Side-chain replacements in a minibinder designed against 3-hydroxyacyl-[acyl-carrier-protein] dehydratase

The target is 3-hydroxyacyl-[acyl-carrier-protein] dehydratase from Bacillota.

Target sequence: MGMENIDIKAILPHRYPFLLVDRIVEVKKNEYVKCLKNVSNNEPFFSGHFPEKSIFPGVLLIEALAQVTGIMYAYEPNEDTESLIGYLAGIKSMRFYRLITPGDQIILESTCKMTWDNIIEAEVTAYVGDELAAKGVIRVTKNDA

Starting binder sequence: RVYYATAVLDVDPDYYLRFLYYLHLFLDYVREESGGDDDYEVDADIRFYKDDDGPKARINIEIEVN

The predicted pose of the binder on its target:
Amino acid sequence: MGMENIDIKAILPHRYPFLLVDRIVEVKKNEYVKCLKNVSNNEPFFSGHFPEKSIFPGVLLIEALAQVTGIMYAYEPNEDTESLIGYLAGIKSMRFYRLITPGDQIILESTCKMTWDNIIEAEVTAYVGDELAAKGVIRVTKNDA
Amino acid sequence: RVYYATAVLDVDPDYYLRFLYYLHLFLDYVREESGGDDDYEVDADIRFYKDDDGPKARINIEIEVN
């Protein structure tokens, strides 16, 4: 398992309402990470997106995948804690396949393709149950932006 | 159907939120223009540089709708 007693707030600087990862399911530093996010009606962005029907914004799904990728790098902290970890630096071929709505649990996965200096490039997926919701490649900062 | 957007943003402490907001607005724009389909592909290239006015990010976004 590897997720028991892991505090995401000790790994990432992100906080409410911008922290989009609820739990780490599995992590191998600089190789692979799997996390989850539960989507509820009480998310702050649903008041504006949209009043008649709550739909999880596509940009925030990409941001959640960036945060997950940041966890993959920062999981075993060898601290330099001033770093801006998990910020998007590029998106390649991100495809969206279904809407995400309240009641969905998003399974967020990231697999490292390459790292150098301040950048992680990773293949990422988001699933709801057995249904692929998004897939692509992102670049994420490791330290300073 | 391919949509393009280009912006240059100042890289100041609020840069990242402005970048995410810009990307969000463009995604929403494309979704409205394409009739609300969810089958689309996003590419974004971000190039950081400095000019006489300070640090900048040039952002190029491409969205293809299928």

All structures here are computed, and every effect on binding is a prediction drawn from them, not a measurement.

Candidate 1 introduces p.Asp38Val, p.Val42Met and p.Ala44Leu into the starting binder, the initial reference, and predicted binding is far weaker. In the reference, loop residue Asp38 rests on target Leu99, while strand residues Val42 and Ala44 pair with the target backbone and lie against target Phe96 and Ile91, respectively. The candidate cannot be placed reliably. Larger side chains may crowd the paired strands, but no replacement is tested alone.

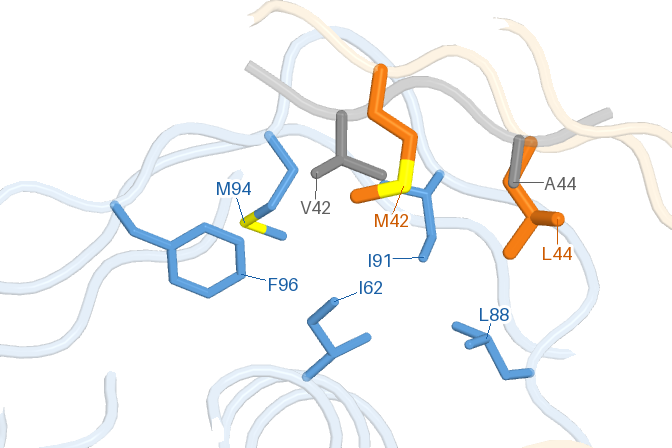
Binder replacements p.Val42Met and p.Ala44Leu near target Ile62, Leu88, Ile91, Met94 and Phe96, with old side chains gray, new ones orange and target residues blue. Each close-up shows one of several predicted models, with close polar atoms joined by dashes; a bond that most other predictions lack is treated as absent in the text.

Candidate 2 carries p.Leu20Val and p.Asp43Lys. The modelled interaction gets much weaker. Helix residue Leu20 originally fits against target Phe18, Val59 and Glu63, and Asp43 hydrogen-bonds to the backbone of target Ser93. No dependable arrangement emerges afterward. Valine may be too short for that patch, or lysine may be repelled by target Lys92.

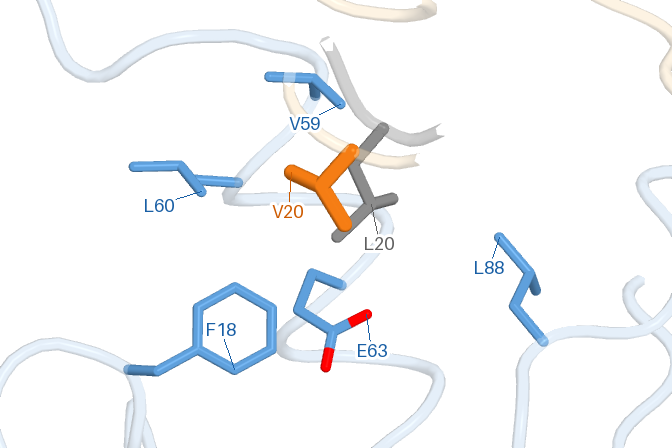
Binder p.Leu20Val beside target Phe18, Val59, Leu60, Glu63 and Leu88.

With p.Leu17His and p.Asp43Val, candidate 3 leaves predicted binding essentially unchanged. Helix residue His17 sits more fully against target Phe18 than leucine does. Val43 gives up the hydrogen bond to target Ser93 and only grazes that strand, and binder Glu41 loses its bond to target Ser93 and its packing there and on Arg95. Gains and losses may cancel, and the reference stays.

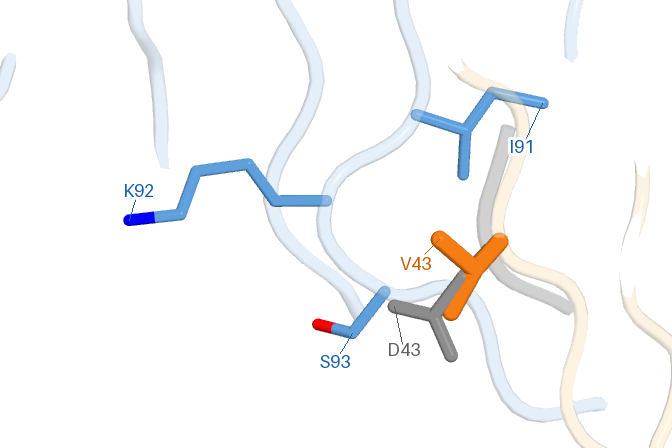
Binder p.Asp43Val beside target Ile91, Lys92 and Ser93.

Candidate 4 combines p.Leu20Lys, p.Ala44Val and p.Asp45Asn, and predicted binding is much weaker. The complex is too uncertain to yield contacts. Binder Asp45 has no stable partner to lose, whereas Ala44 lies on target Ile91. Placing a charge where Leu20 meets target Phe18 and Val59 is a plausible cause, despite the nearby target Glu63.

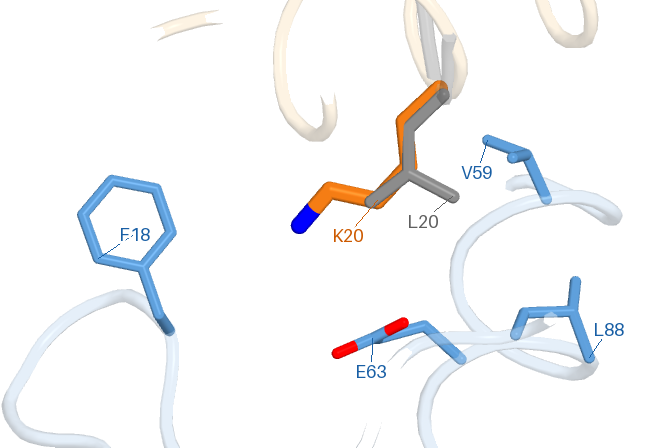
Binder p.Leu20Lys beside target Phe18, Val59, Glu63 and Leu88.

In candidate 5, p.Gly36Tyr and p.Asp38Glu alter the loop after the helix, and the modelled interaction gets stronger. The longer Glu38 meets target Arg98, an oppositely charged partner, in place of Leu99. Binder Asp37 takes over target Leu99, and Asp39 pairs with the backbone of target Phe96, although Glu41 no longer lies along target Arg95. Tyr36, like the glycine, makes no consistent contact in this model. The loop seems to settle differently, and both replacements enter the reference.

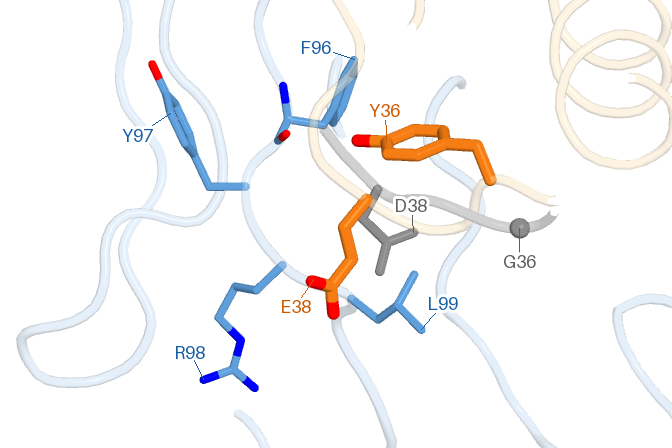
Binder p.Asp38Glu and p.Gly36Tyr near target Phe96, Tyr97, Arg98 and Leu99.

Candidate 6 makes the single strand replacement p.Tyr40Trp, and predicted binding is weaker. Tryptophan keeps the tyrosine's backbone pairing and packing with target Phe96, and binder Glu41 returns to target Arg95. These contacts do not account for the decline.

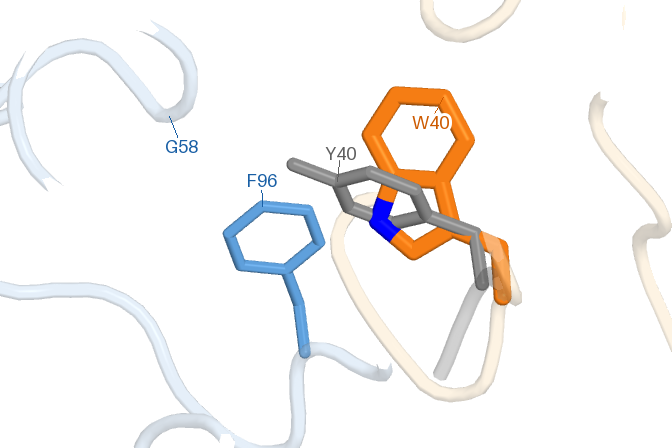
Binder p.Tyr40Trp beside target Gly58 and Phe96.

For candidate 7, carrying only p.Leu27Met in the helix, predicted binding is stronger. Leucine reaches just Val59 on the target, whereas methionine also reaches Gly58, Ile62 and Phe96. Its longer, flexible side chain probably fills nonpolar space between the target's helix and strand. Binder Glu41 regains target Arg95. The gain comes even though binder Asp37 leaves target Leu99 and Asp39 loses its bonds to target Arg95 and Phe96. Met27 is carried forward.

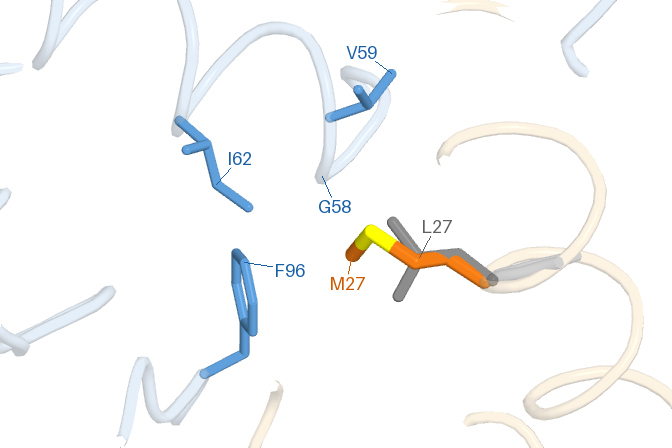
Binder p.Leu27Met among target Gly58, Val59, Ile62 and Phe96.

Candidate 8 adds p.Leu17Met, p.Phe26Val and p.Asp39Val. The modelled interaction gets stronger. Met17 lies on target Phe18, as the leucine now does, and helix position 26 engages the target in neither form. On the strand, Asp39 only brushes target Phe96 and Tyr97, while Val39 settles against Tyr97. A nonpolar group suits that ring and may explain the gain, but the effects are not separated. All three join the reference.

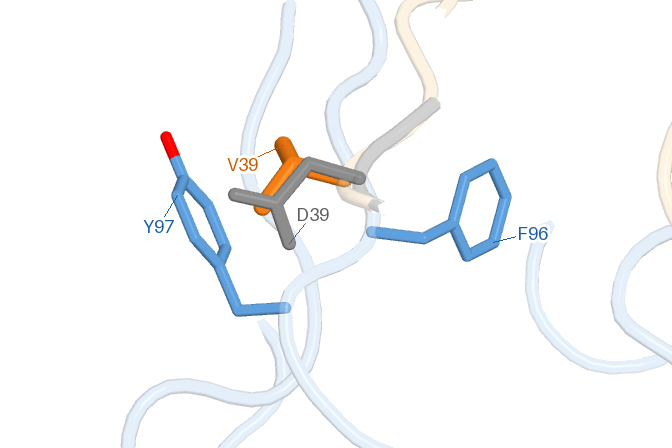
Binder p.Asp39Val beside target Phe96 and Tyr97.

Candidate 9 pairs p.Tyr16Trp with p.Asp28Glu in the helix, and predicted binding is weaker. Tyr16 contacts target Phe18, Glu63, Tyr87 and Leu88, hydrogen-bonding to Glu63 and the Leu88 backbone. Tryptophan keeps target Phe18 and Tyr87 and adds His14, but lacks the hydroxyl and forms neither bond. That loss likely outweighs a new hydrogen bond from Glu28 to target His49, which Asp28 scarcely reaches, and new packing of binder Tyr15 and Phe48 on target Tyr87 and Ala89.

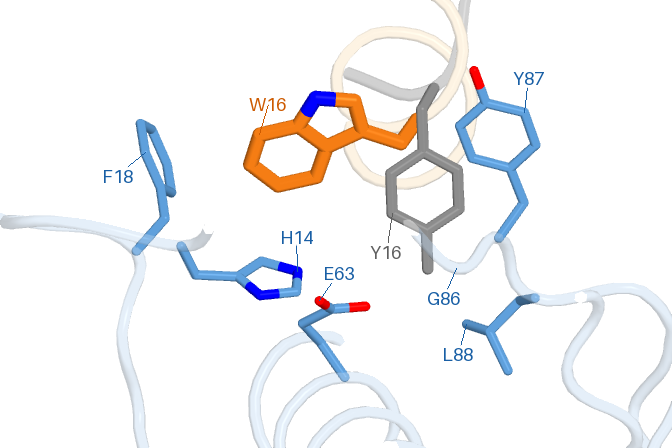
Binder p.Tyr16Trp among target His14, Phe18, Glu63, Gly86, Tyr87 and Leu88.

Candidate 10 bears p.Asn60Asp, p.Glu62Arg and p.Asn66Asp, with no appreciable change in predicted binding. These positions on the binder's third strand have no lasting target contact before or after, which fits the outcome. Elsewhere, binder His24 gains target His49 and Glu41 loses its hydrogen bond to target Ser93. The replacements are not retained.

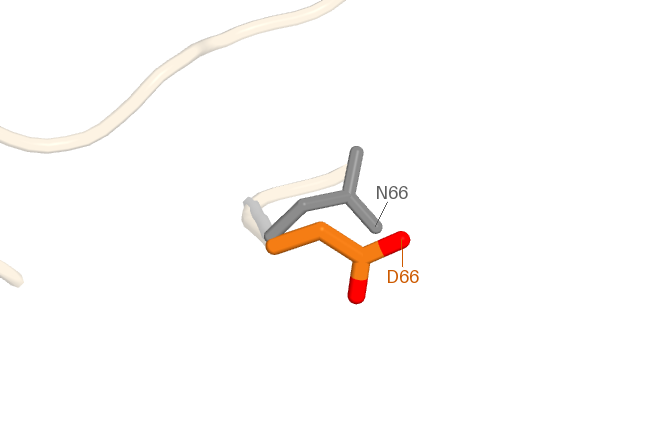
Binder p.Asn66Asp, with no target residue near enough to draw.

With p.Leu20Phe and p.Asp43Asn in candidate 11, the modelled interaction gets far weaker. Phe20 keeps target Val59 and Glu63 but loses Phe18, and binder Tyr16 detaches from target Tyr87 and Leu88. Asn43 preserves the bond to target Ser93 but no longer lies against Lys92. New contacts of binder Val11 and Tyr15 with target Tyr87, and Ile46 with the target Ala89 backbone, do not compensate. The ring may shift the helix, and the large losses accompanying valine, lysine and phenylalanine suggest that position 20 needs leucine's particular shape.

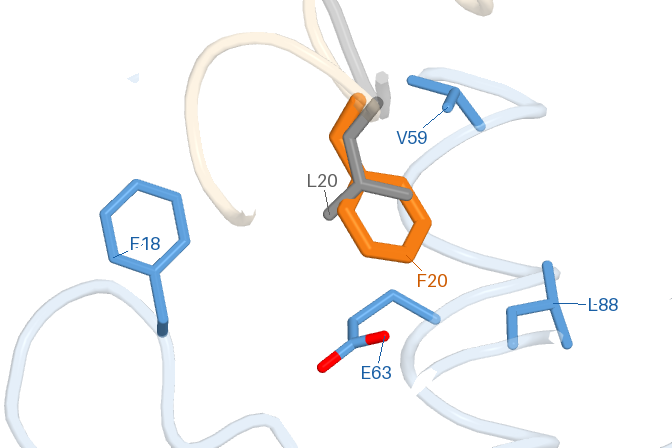
Binder p.Leu20Phe beside target Phe18, Val59, Glu63 and Leu88.

Candidate 12 contains p.Asp37Gly, p.Glu38Ala and p.Ala44Val, and predicted binding holds about level. Loop position 37 stays free of the target, and position 38 only skims target Phe96 in either form, so these acidic groups appear dispensable by now. Val44 keeps alanine's backbone pairing and packing with target Ile91, and binder Phe48 picks up target Ala145. The reference stands.

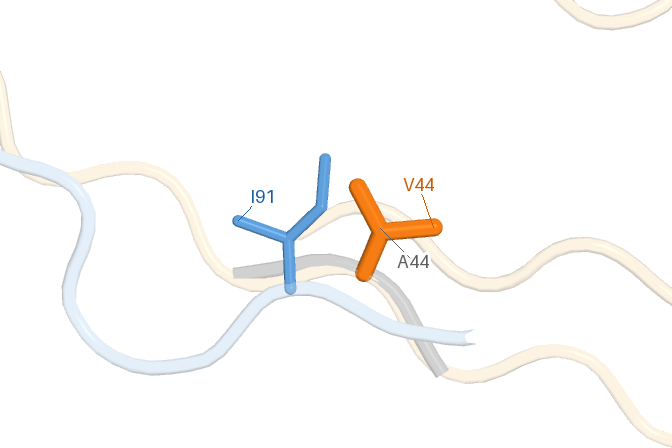
Binder p.Ala44Val beside target Ile91.

Candidate 13 has p.Asn66Asp alone, and the modelled interaction is about as strong as before. The terminal aspartate forms a salt bridge with target Arg95, where asparagine has no partner. The bridge is absent in candidate 10 and may be too transient to matter. Asn66 stays.

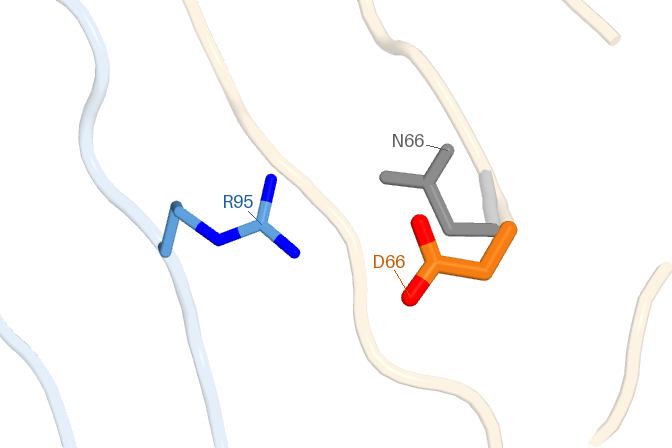
Binder p.Asn66Asp beside target Arg95.

Candidate 14 introduces p.Phe48Pro, which makes little difference to predicted binding. Neither residue touches the target consistently. Proline generally disrupts strands, but this position lies beyond the paired segment, which may explain the tolerance. The reference is kept.

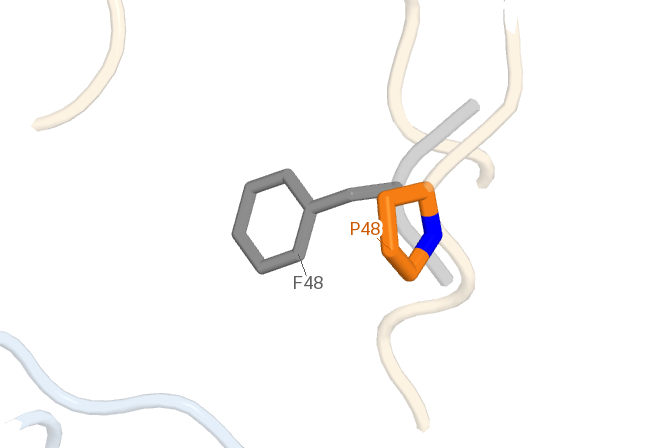
Binder p.Phe48Pro, with no target residue within drawing range.

Under p.Ser34Glu and p.Ala44Val, candidate 15 shows much the same predicted binding as the reference. Helix position 34 has no regular target partner either way, and Val44 again reproduces alanine's contacts with target Ile91. Binder Tyr36, which reaches the target in the current reference, loses target Phe50 without evident cost. Neither replacement is adopted.

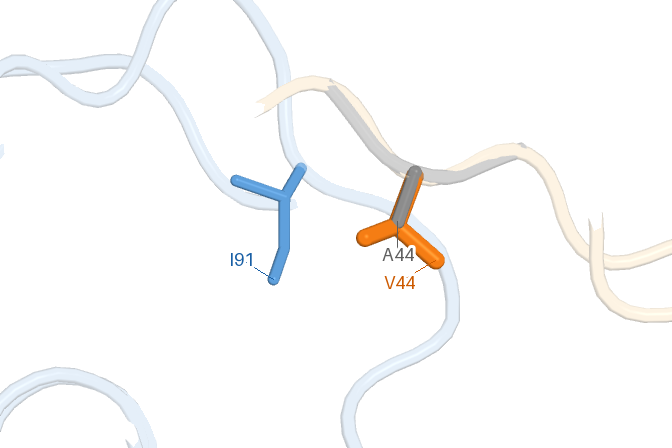
Binder p.Ala44Val next to target Ile91.

Candidate 16 combines p.Leu23Ala and p.Tyr36Arg, and predicted binding is far weaker. Helix residue Leu23 rests on target Val59, which alanine hardly reaches. Tyr36 covers target Phe50, Ile55 and Leu99, whereas arginine finds no steady partner. Binder Met27 also loses target Ile62 and Val42 loses target Phe96, although His24 gains target His49. Removing nonpolar surface probably loosens the interface, with each replacement's share unknown.

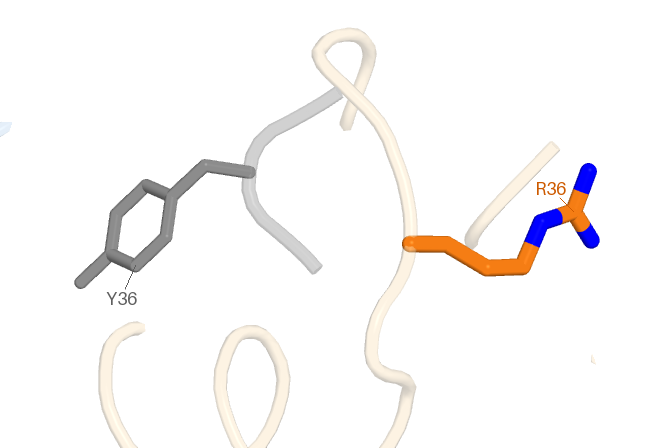
Binder p.Tyr36Arg, with the old binder laid onto the new pose and no target residue near enough to draw.

The best design overall is candidate 8, which carries p.Leu17Met, p.Phe26Val, p.Leu27Met, p.Gly36Tyr, p.Asp38Glu and p.Asp39Val. Its interface is modelled with confidence, and its predicted binding is far stronger than that of the starting binder.

Final binder sequence: RVYYATAVLDVDPDYYMRFLYYLHLVMDYVREESGYDEVYEVDADIRFYKDDDGPKARINIEIEVN

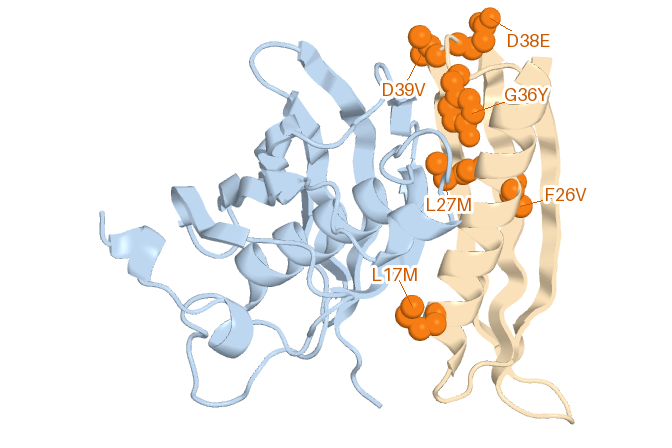
The final complex, with the target pale blue, the binder pale orange and side chains that differ from the start as orange spheres.

For this target, the predictions favor a binder helix with closely fitted, mostly nonpolar side chains: leucines at 20 and 23 against target Val59, and methionine at 27 extending to target Ile62 and Phe96, the one gain traced to a single replacement. They favor tyrosine at binder position 16, bonded to target Glu63 and Leu88, and an aromatic loop residue at 36 over target Phe50, Ile55 and Leu99.

Alongside the helix, they favor a strand whose positions 40, 42 and 44 pair with the target backbone between Ile91 and Phe96. The preferred binder residues are tyrosine at 40, valine at 42 and alanine or valine at 44, with Val39 on target Tyr97 and the acidic Glu41 and Asp43 near target Arg95 and Lys92. The models argue against tryptophan at binder position 40 and, from combined replacements only, against tryptophan at 16, changing Leu20, enlarging 42 and 44 together, or stripping nonpolar bulk from 23 and 36. Peripheral changes in charge bring no predicted benefit in the later candidates, even when they add a salt bridge.